# Side-chain swaps in a minibinder against a homing endonuclease domain protein

The target was a DOD-type homing endonuclease domain-containing protein from the Patescibacteria group.

Target sequence: MSYYRTLPISDDKNLRAYIIGLAIGDGNLSNPNGRATRLRITCDKKYPDLIKRISRSLQLLLPKNRIGVYDRKTCADVMVYSNQLENILGWKVGLGSKYTQNVSTPKWIFDNKDHRINYLKGLIETDGSIYLDRGYKMVIFSTINLQLANEVKQLITSLGFTPKLYTIKPPINSKWNQKVKYHIRLSKDVQKFLDLVKPNKS

Starting binder sequence: GEAEIQRVYEEVMAAIYFLAYKFRGDGEIRDLLVAMLTLLVSVRNTGDKEDARRLRRLARRAARSSDRDMRRLGRLALAFLDM

Predicted complex (target, then binder):
Amino acid sequence: MSYYRTLPISDDKNLRAYIIGLAIGDGNLSNPNGRATRLRITCDKKYPDLIKRISRSLQLLLPKNRIGVYDRKTCADVMVYSNQLENILGWKVGLGSKYTQNVSTPKWIFDNKDHRINYLKGLIETDGSIYLDRGYKMVIFSTINLQLANEVKQLITSLGFTPKLYTIKPPINSKWNQKVKYHIRLSKDVQKFLDLVKPNKS
Amino acid sequence: GEAEIQRVYEEVMAAIYFLAYKFRGDGEIRDLLVAMLTLLVSVRNTGDKEDARRLRRLARRAARSSDRDMRRLGRLALAFLDM
Repeated sequence: MSYYRTLPISDDKNLRAYIIGLAIGDGNLSNPNGRATRLRITCDKKYPDLIKRISRSLQLLLPKNRIGVYDRKTCADVMVYSNQLENILGWKVGLGSKYTQNVSTPKWIFDNKDHRINYLKGLIETDGSIYLDRGYKMVIFSTINLQLANEVKQLITSLGFTPKLYTIKPPINSKWNQKVKYHIRLSKDVQKFLDLVKPNKS
Repeated sequence: GEAEIQRVYEEVMAAIYFLAYKFRGDGEIRDLLVAMLTLLVSVRNTGDKEDARRLRRLARRAARSSDRDMRRLGRLALAFLDM
């Protein structure tokens, strides 16, 4: 059982920050075979280059682990098994969602500018929207987790930008029982932000 | 009045949420809807003139869509802005 061994993990903290951002965005931790923890990052098939980059990034982080890509109808799952995933990512299998566990940005990401940049890149590539129209540019991060929204606002501000937080209440008669969500929107210096963080959703 | 404005605002919101479900998995449409949603909330809460101009431009694009539900969103958003 190779995933019970202490397999090597890359020391590249920028890579770790990026993967943590991806995983907080679209990642799921589970133990489906009862033996090892699985990370599954789900990505829309409209972004085939992103799927490849996620797979390559996980392989770089875990060079001796097997990275699987499983094709579904509208999305693909990038998967890896490792007994070290909970410690890398900061939440536990079996204790509720990332939400219930109040998963937050690790302190070491706050402490270093390059780590902040790479973490934001991962978050924006999963839960972000980039709107570039003639005369109108916006980057929007969306989450139902207010604490994460405030952390993202703080991170973007720390890089020298002026984001705004918007509280989005769903329509009163919504048949979908949607939750309140939060948008962190940047509408000033957007191109400078994109040149710095370099999110790529292709 | 205020009650009528709130009713139209709620219709725009409902149309955005419906289209987000209808076009789930379409990243370009998702980005448009997220942008319109943020702008709609900004205009409703603050009357921000630049955000109203941005929303009007996006609403006009939506009103020219090949999809009838997207056209309806565009028309509703324009109606809200004209109140």

All structures and binding outcomes described here were computed, and none was measured.

## Helix 1 and the target's 169–172 loop

The predicted effect of E10Y, M13L, A14V and V41N on binding was strongly detrimental. Binder E10 had hydrogen-bonded to the backbone of target I172, while binder M13 and A14 lay against target P171 and binder V41 against target I168. The mutant could not be placed reliably. Crowding the loop or putting an amide against isoleucine may have hurt.

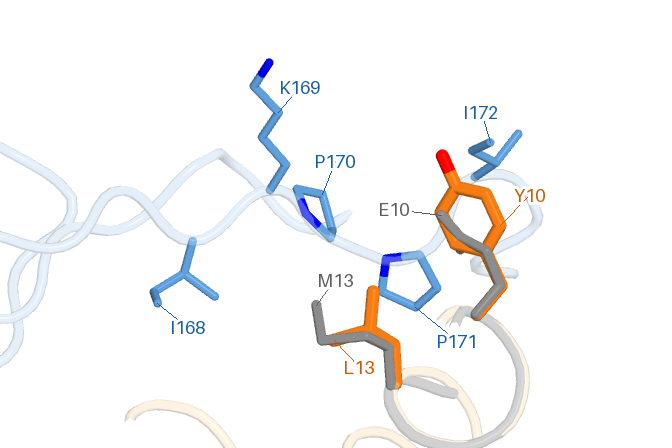
E10Y and M13L overlaid on the earlier pose near target P171 and I172, with old side chains gray, new ones orange and target residues blue. Only one of the repeated predictions is pictured each time, with dashes for its possible hydrogen bonds; a bond that most other predictions lack is treated as absent in the text.

## Polar contacts across the helices

Computed for Y9F and D31N: much weaker binding, with no dependable pose. Binder Y9 had made no lasting contact, whereas D31 on helix 2 had hydrogen-bonded to target S129. That made D31N the likelier cause, although asparagine can also form hydrogen bonds.

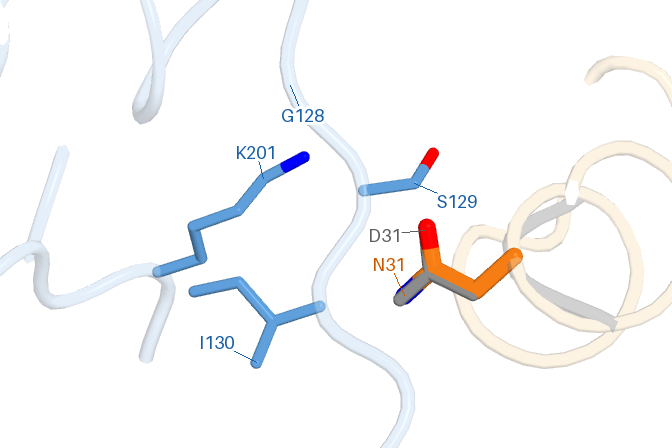
D31N overlaid on the earlier pose near target S129 and K201.

Modelled binding, given E10Q, Y21F, E50Q and R54K, dropped sharply. Binder E10 had met target I172, and binder Y21 target W176. On helix 3, R54 had rested on target Y136, which binder E50 only grazed. No trustworthy pose emerged to explain why such conservative swaps cost so much.

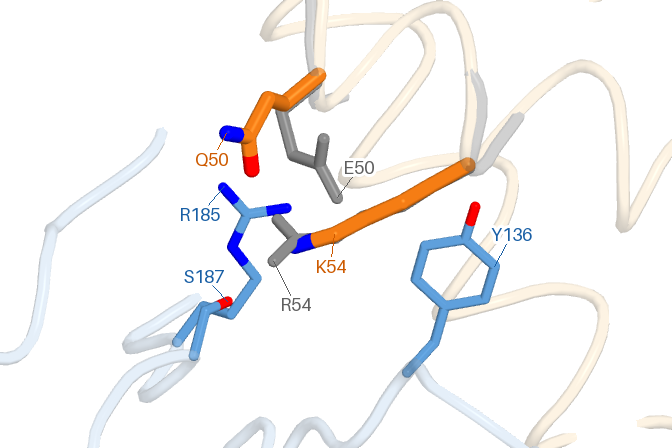
R54K and E50Q overlaid on the earlier pose near target Y136 and R185.

D31P and R57M left the design a far weaker binder in the prediction, its placement uncertain. Binder D31 had bonded to target S129, and binder R57 had formed a salt bridge with target D133. Neither new side chain could do the same, and proline may also have distorted helix 2.

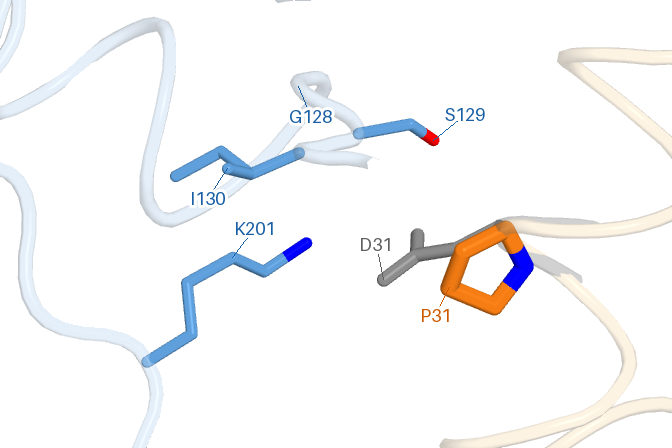
D31P overlaid on the earlier pose near target G128 and S129.

The computed effect of D51Q and R61F was severely detrimental, and no clear pose remained. These helix 3 positions had supplied a salt bridge to target R185 and a hydrogen bond to target Y131, respectively. Glutamine lacks the charge and phenylalanine the donor, so either loss could have mattered.

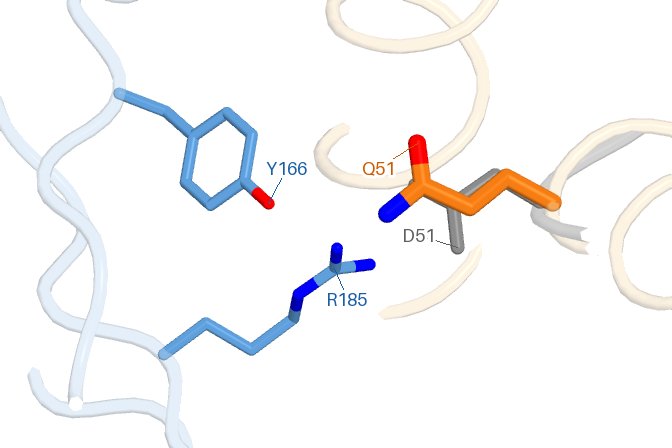
D51Q overlaid on the earlier pose near target Y166 and R185.

Predicted for V41I and R57E: far weaker binding, without a credible pose. Binder V41 had touched target I168, and the swap added just one carbon there. The charge reversal seemed more suspect, since it put an acid where binder R57 had paired with the acidic target D133.

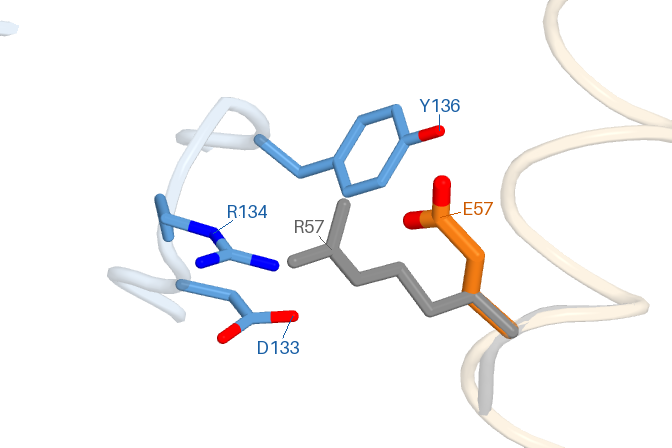
R57E overlaid on the earlier pose near target D133, R134 and Y136.

## The end of helix 1 and the adjoining loop

Predicted binding, given Y21R and G25D, rose greatly. Binder R21 lay against target W176, as the tyrosine had. Binder G25 had only brushed target D44 and K46, whereas the new aspartate rested on target T74. Arginine can stack its charge on an indole ring, and replacing glycine may have steadied the loop, but the contributions were not separated. This mutant became the running best, and both swaps were carried forward.

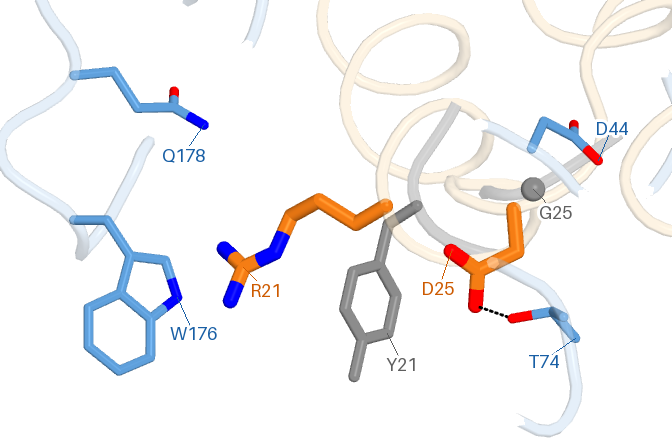
G25D and Y21R with target D44, T74 and W176.

## Helix 2 and its neighbors on the target's strands

M13I, E28F, D31F and L37S made for a much weaker predicted binder than the running best, with no reliable placement. Binder M13 and E28 had made only glancing contacts, but D31 had bonded to target S129, and binder L37 had covered target I168 and H183. Serine may have been too short for that surface, or phenylalanine too bulky at position 31.

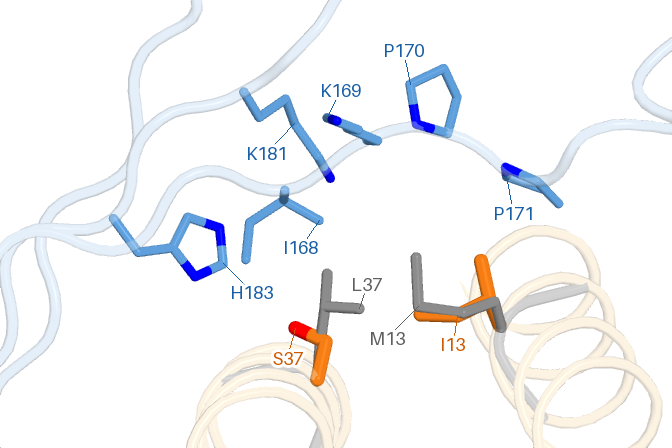
L37S and M13I overlaid on the earlier pose near target I168, P171 and H183.

The modelled effect of V34I, L37N, D51H and R57L was highly unfavorable and left the pose unresolved. Binder V34 had sat against target S129 and I140, one helical turn from binder L37. The mutant altered both packing residues and removed the charges that had paired with target R185 and D133, so no single swap could be blamed.

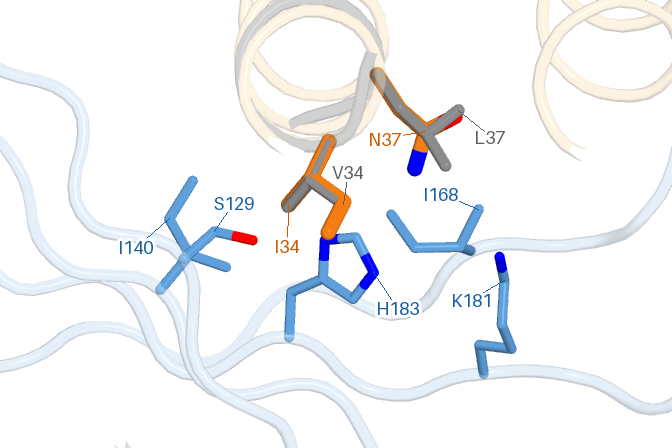
V34I and L37N overlaid on the earlier pose near target I140, I168 and H183.

Computed for E10Q, M13A, D31N and L58F: greatly weakened binding, with no settled pose. Binder E10 and, faintly, M13 had touched the target's 169–172 loop, and binder L58 had leaned on target Y131, where phenylalanine may not have fitted. D31N, facing target S129, again accompanied a large loss, though never alone.

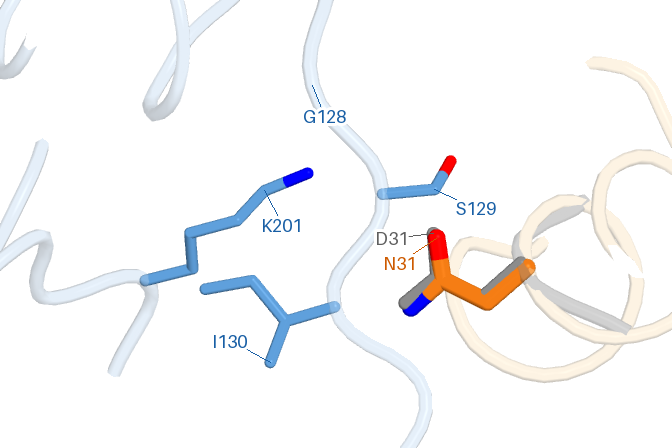
D31N overlaid on the earlier pose near target S129 and I130.

Expected binding, given R30K and L37E, stayed about level. Binder K30 lost the arginine's faint touch on target S129. Binder E37 kept the contacts with target I168 and H183 and added a salt bridge to target K181. Meanwhile, binder M13 settled onto target I168, and binder Y17 left target K181. Gains and losses may have cancelled, and neither swap was kept.

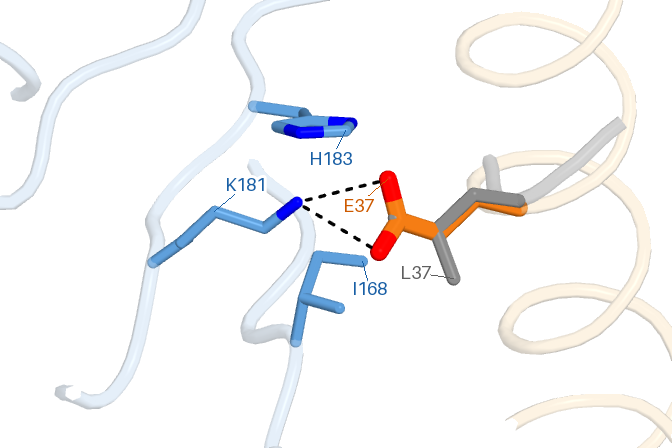
L37E with target I168, K181 and H183.

Y17F and R30L left the design a far weaker binder in the model, and in a different pose. Binder Y17 had nestled among target P170, P171, Q178 and K181, while binder R30 had skimmed target S129. Now the phenylalanine met target F110 and S158, and the leucine target N150. The tyrosine hydroxyl or the arginine may have helped specify the original site.

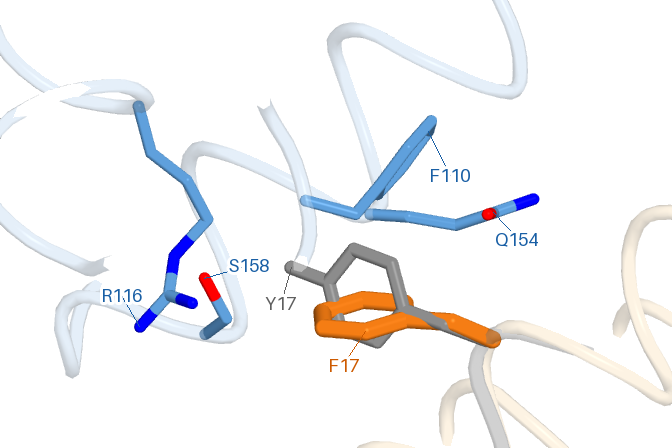
Y17F near target F110 and S158, with the old binder overlaid on the new pose.

The predicted effect of E10D, D31L, A35T and L37E was roughly neutral. The shorter binder D10 lost the backbone bond to target I172. Binder L31 gave up the hydrogen bond to target S129 but lay against it and target Y131, while binder T35 added target M138. Binder E37 bridged to target K181 and hydrogen-bonded to target H183. New contacts plausibly offset the lost bonds, so aspartate at position 31 was not indispensable. The running best was unchanged.

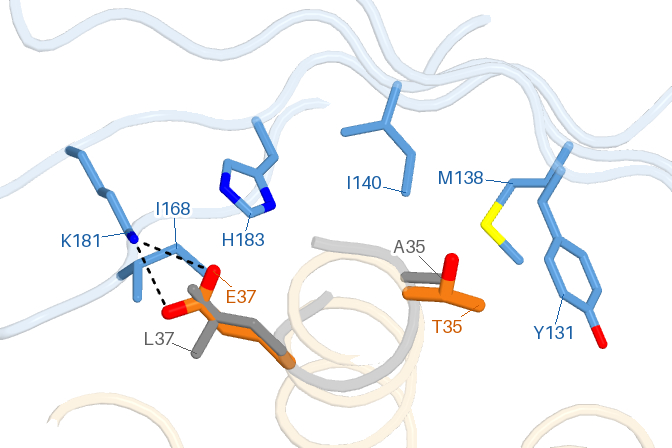
L37E and A35T with target Y131, M138, K181 and H183.

Modelled for V34S and L37F: much weaker binding, with no convincing pose. Binder V34 had contacted target S129 and I140, and binder L37 target I168 and H183. Serine may have left a gap, or the rigid ring may have clashed where leucine and glutamate had both fitted.

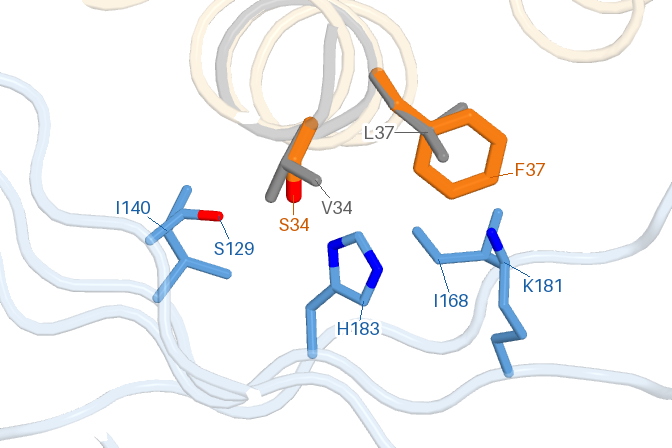
L37F and V34S overlaid on the earlier pose near target I140, I168 and H183.

Computed binding, given Y17I and V34H, fell steeply, and the placement became uncertain. The first swap removed the ring that had lain against target P170 and P171. The second put a larger, polar group where valine had met target I140. Either could have spoiled the fit.

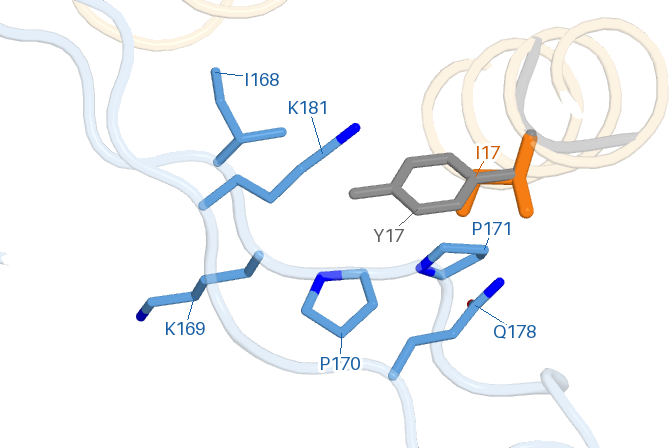
Y17I overlaid on the earlier pose near target P170, P171 and Q178.

## The binder's loop and the surrounding helices

E10R, D25V, L58V and R61P left the design a weaker predicted binder. Binder R10 still touched target I172 but lost the backbone hydrogen bond. Binder V25 and V58 kept the contacts with target T74 and Y131, respectively, while binder P61 lost a marginal touch on the latter. The missing bond or a proline within helix 3 could have explained the decline.

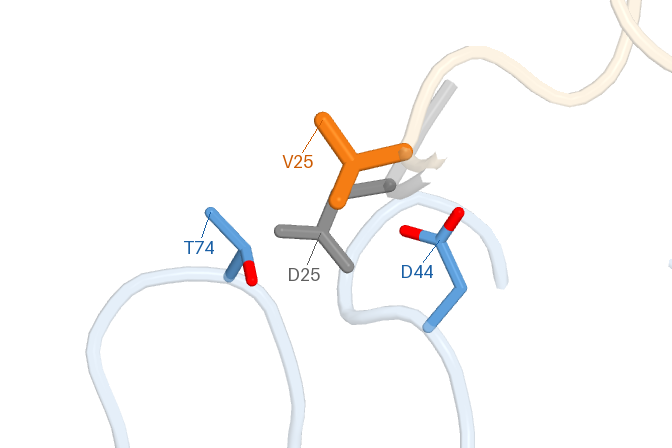
D25V with target D44 and T74.

The computed effect of E10Q, D25H, L37E and R53V was favorable. Binder Q10 preserved the backbone bond to target I172, binder H25 stayed on target T74, and binder position 53 had no stable contact before or after. Binder E37 again paired with target K181 and bonded to target H183, as binder M13 gained target I168 and binder Y17 lost target K181. L37E had also appeared in two neutral mutants, so it could not take sole credit. All four swaps were kept.

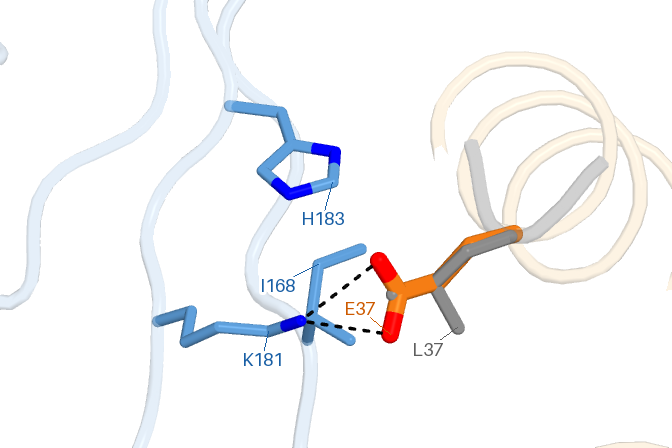
L37E beside target I168, K181 and H183.

## The interface as a whole

The best design overall carried E10Q, Y21R, G25H, L37E and R53V, and was predicted to bind far better than the start.

Final binder sequence: GEAEIQRVYQEVMAAIYFLARKFRHDGEIRDLLVAMETLLVSVRNTGDKEDAVRLRRLARRAARSSDRDMRRLGRLALAFLDM

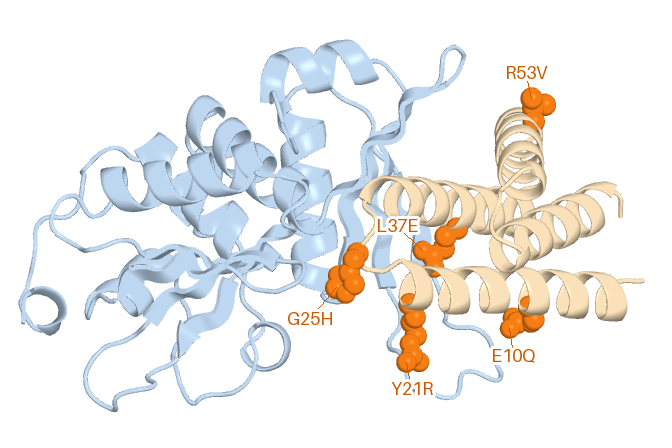
The final complex, with the target pale blue, the binder pale orange and side chains that differ from the start as orange spheres.

The predictions favored a binder whose helix 2 lay across the target's strands. It offered a compact V34 to target I140, V41 to target I168, and L32 and A35 to target Y131. Its polar groups had partners: D31 bonded to target S129, T38 to target H183, and E37 combined packing with a salt bridge to target K181. Leucine also served at position 37.

Around that center, the favored binder had glutamine or glutamate at position 10 to reach the backbone of target I172, tyrosine at 17 against the target's prolines, arginine at 21 on target W176, and histidine or aspartate at 25 on target T74. On helix 3, binder D51 and R57 complemented the charges of target R185 and D133.

The predictions disfavored mutants that replaced binder Y17 or V34, removed the helix 3 salt bridges, put proline in a helix, or placed serine, asparagine or phenylalanine at position 37. Asparagine and phenylalanine at position 31 were also suspect. Because every mutant combined several swaps, these preferences at individual positions remained inferences.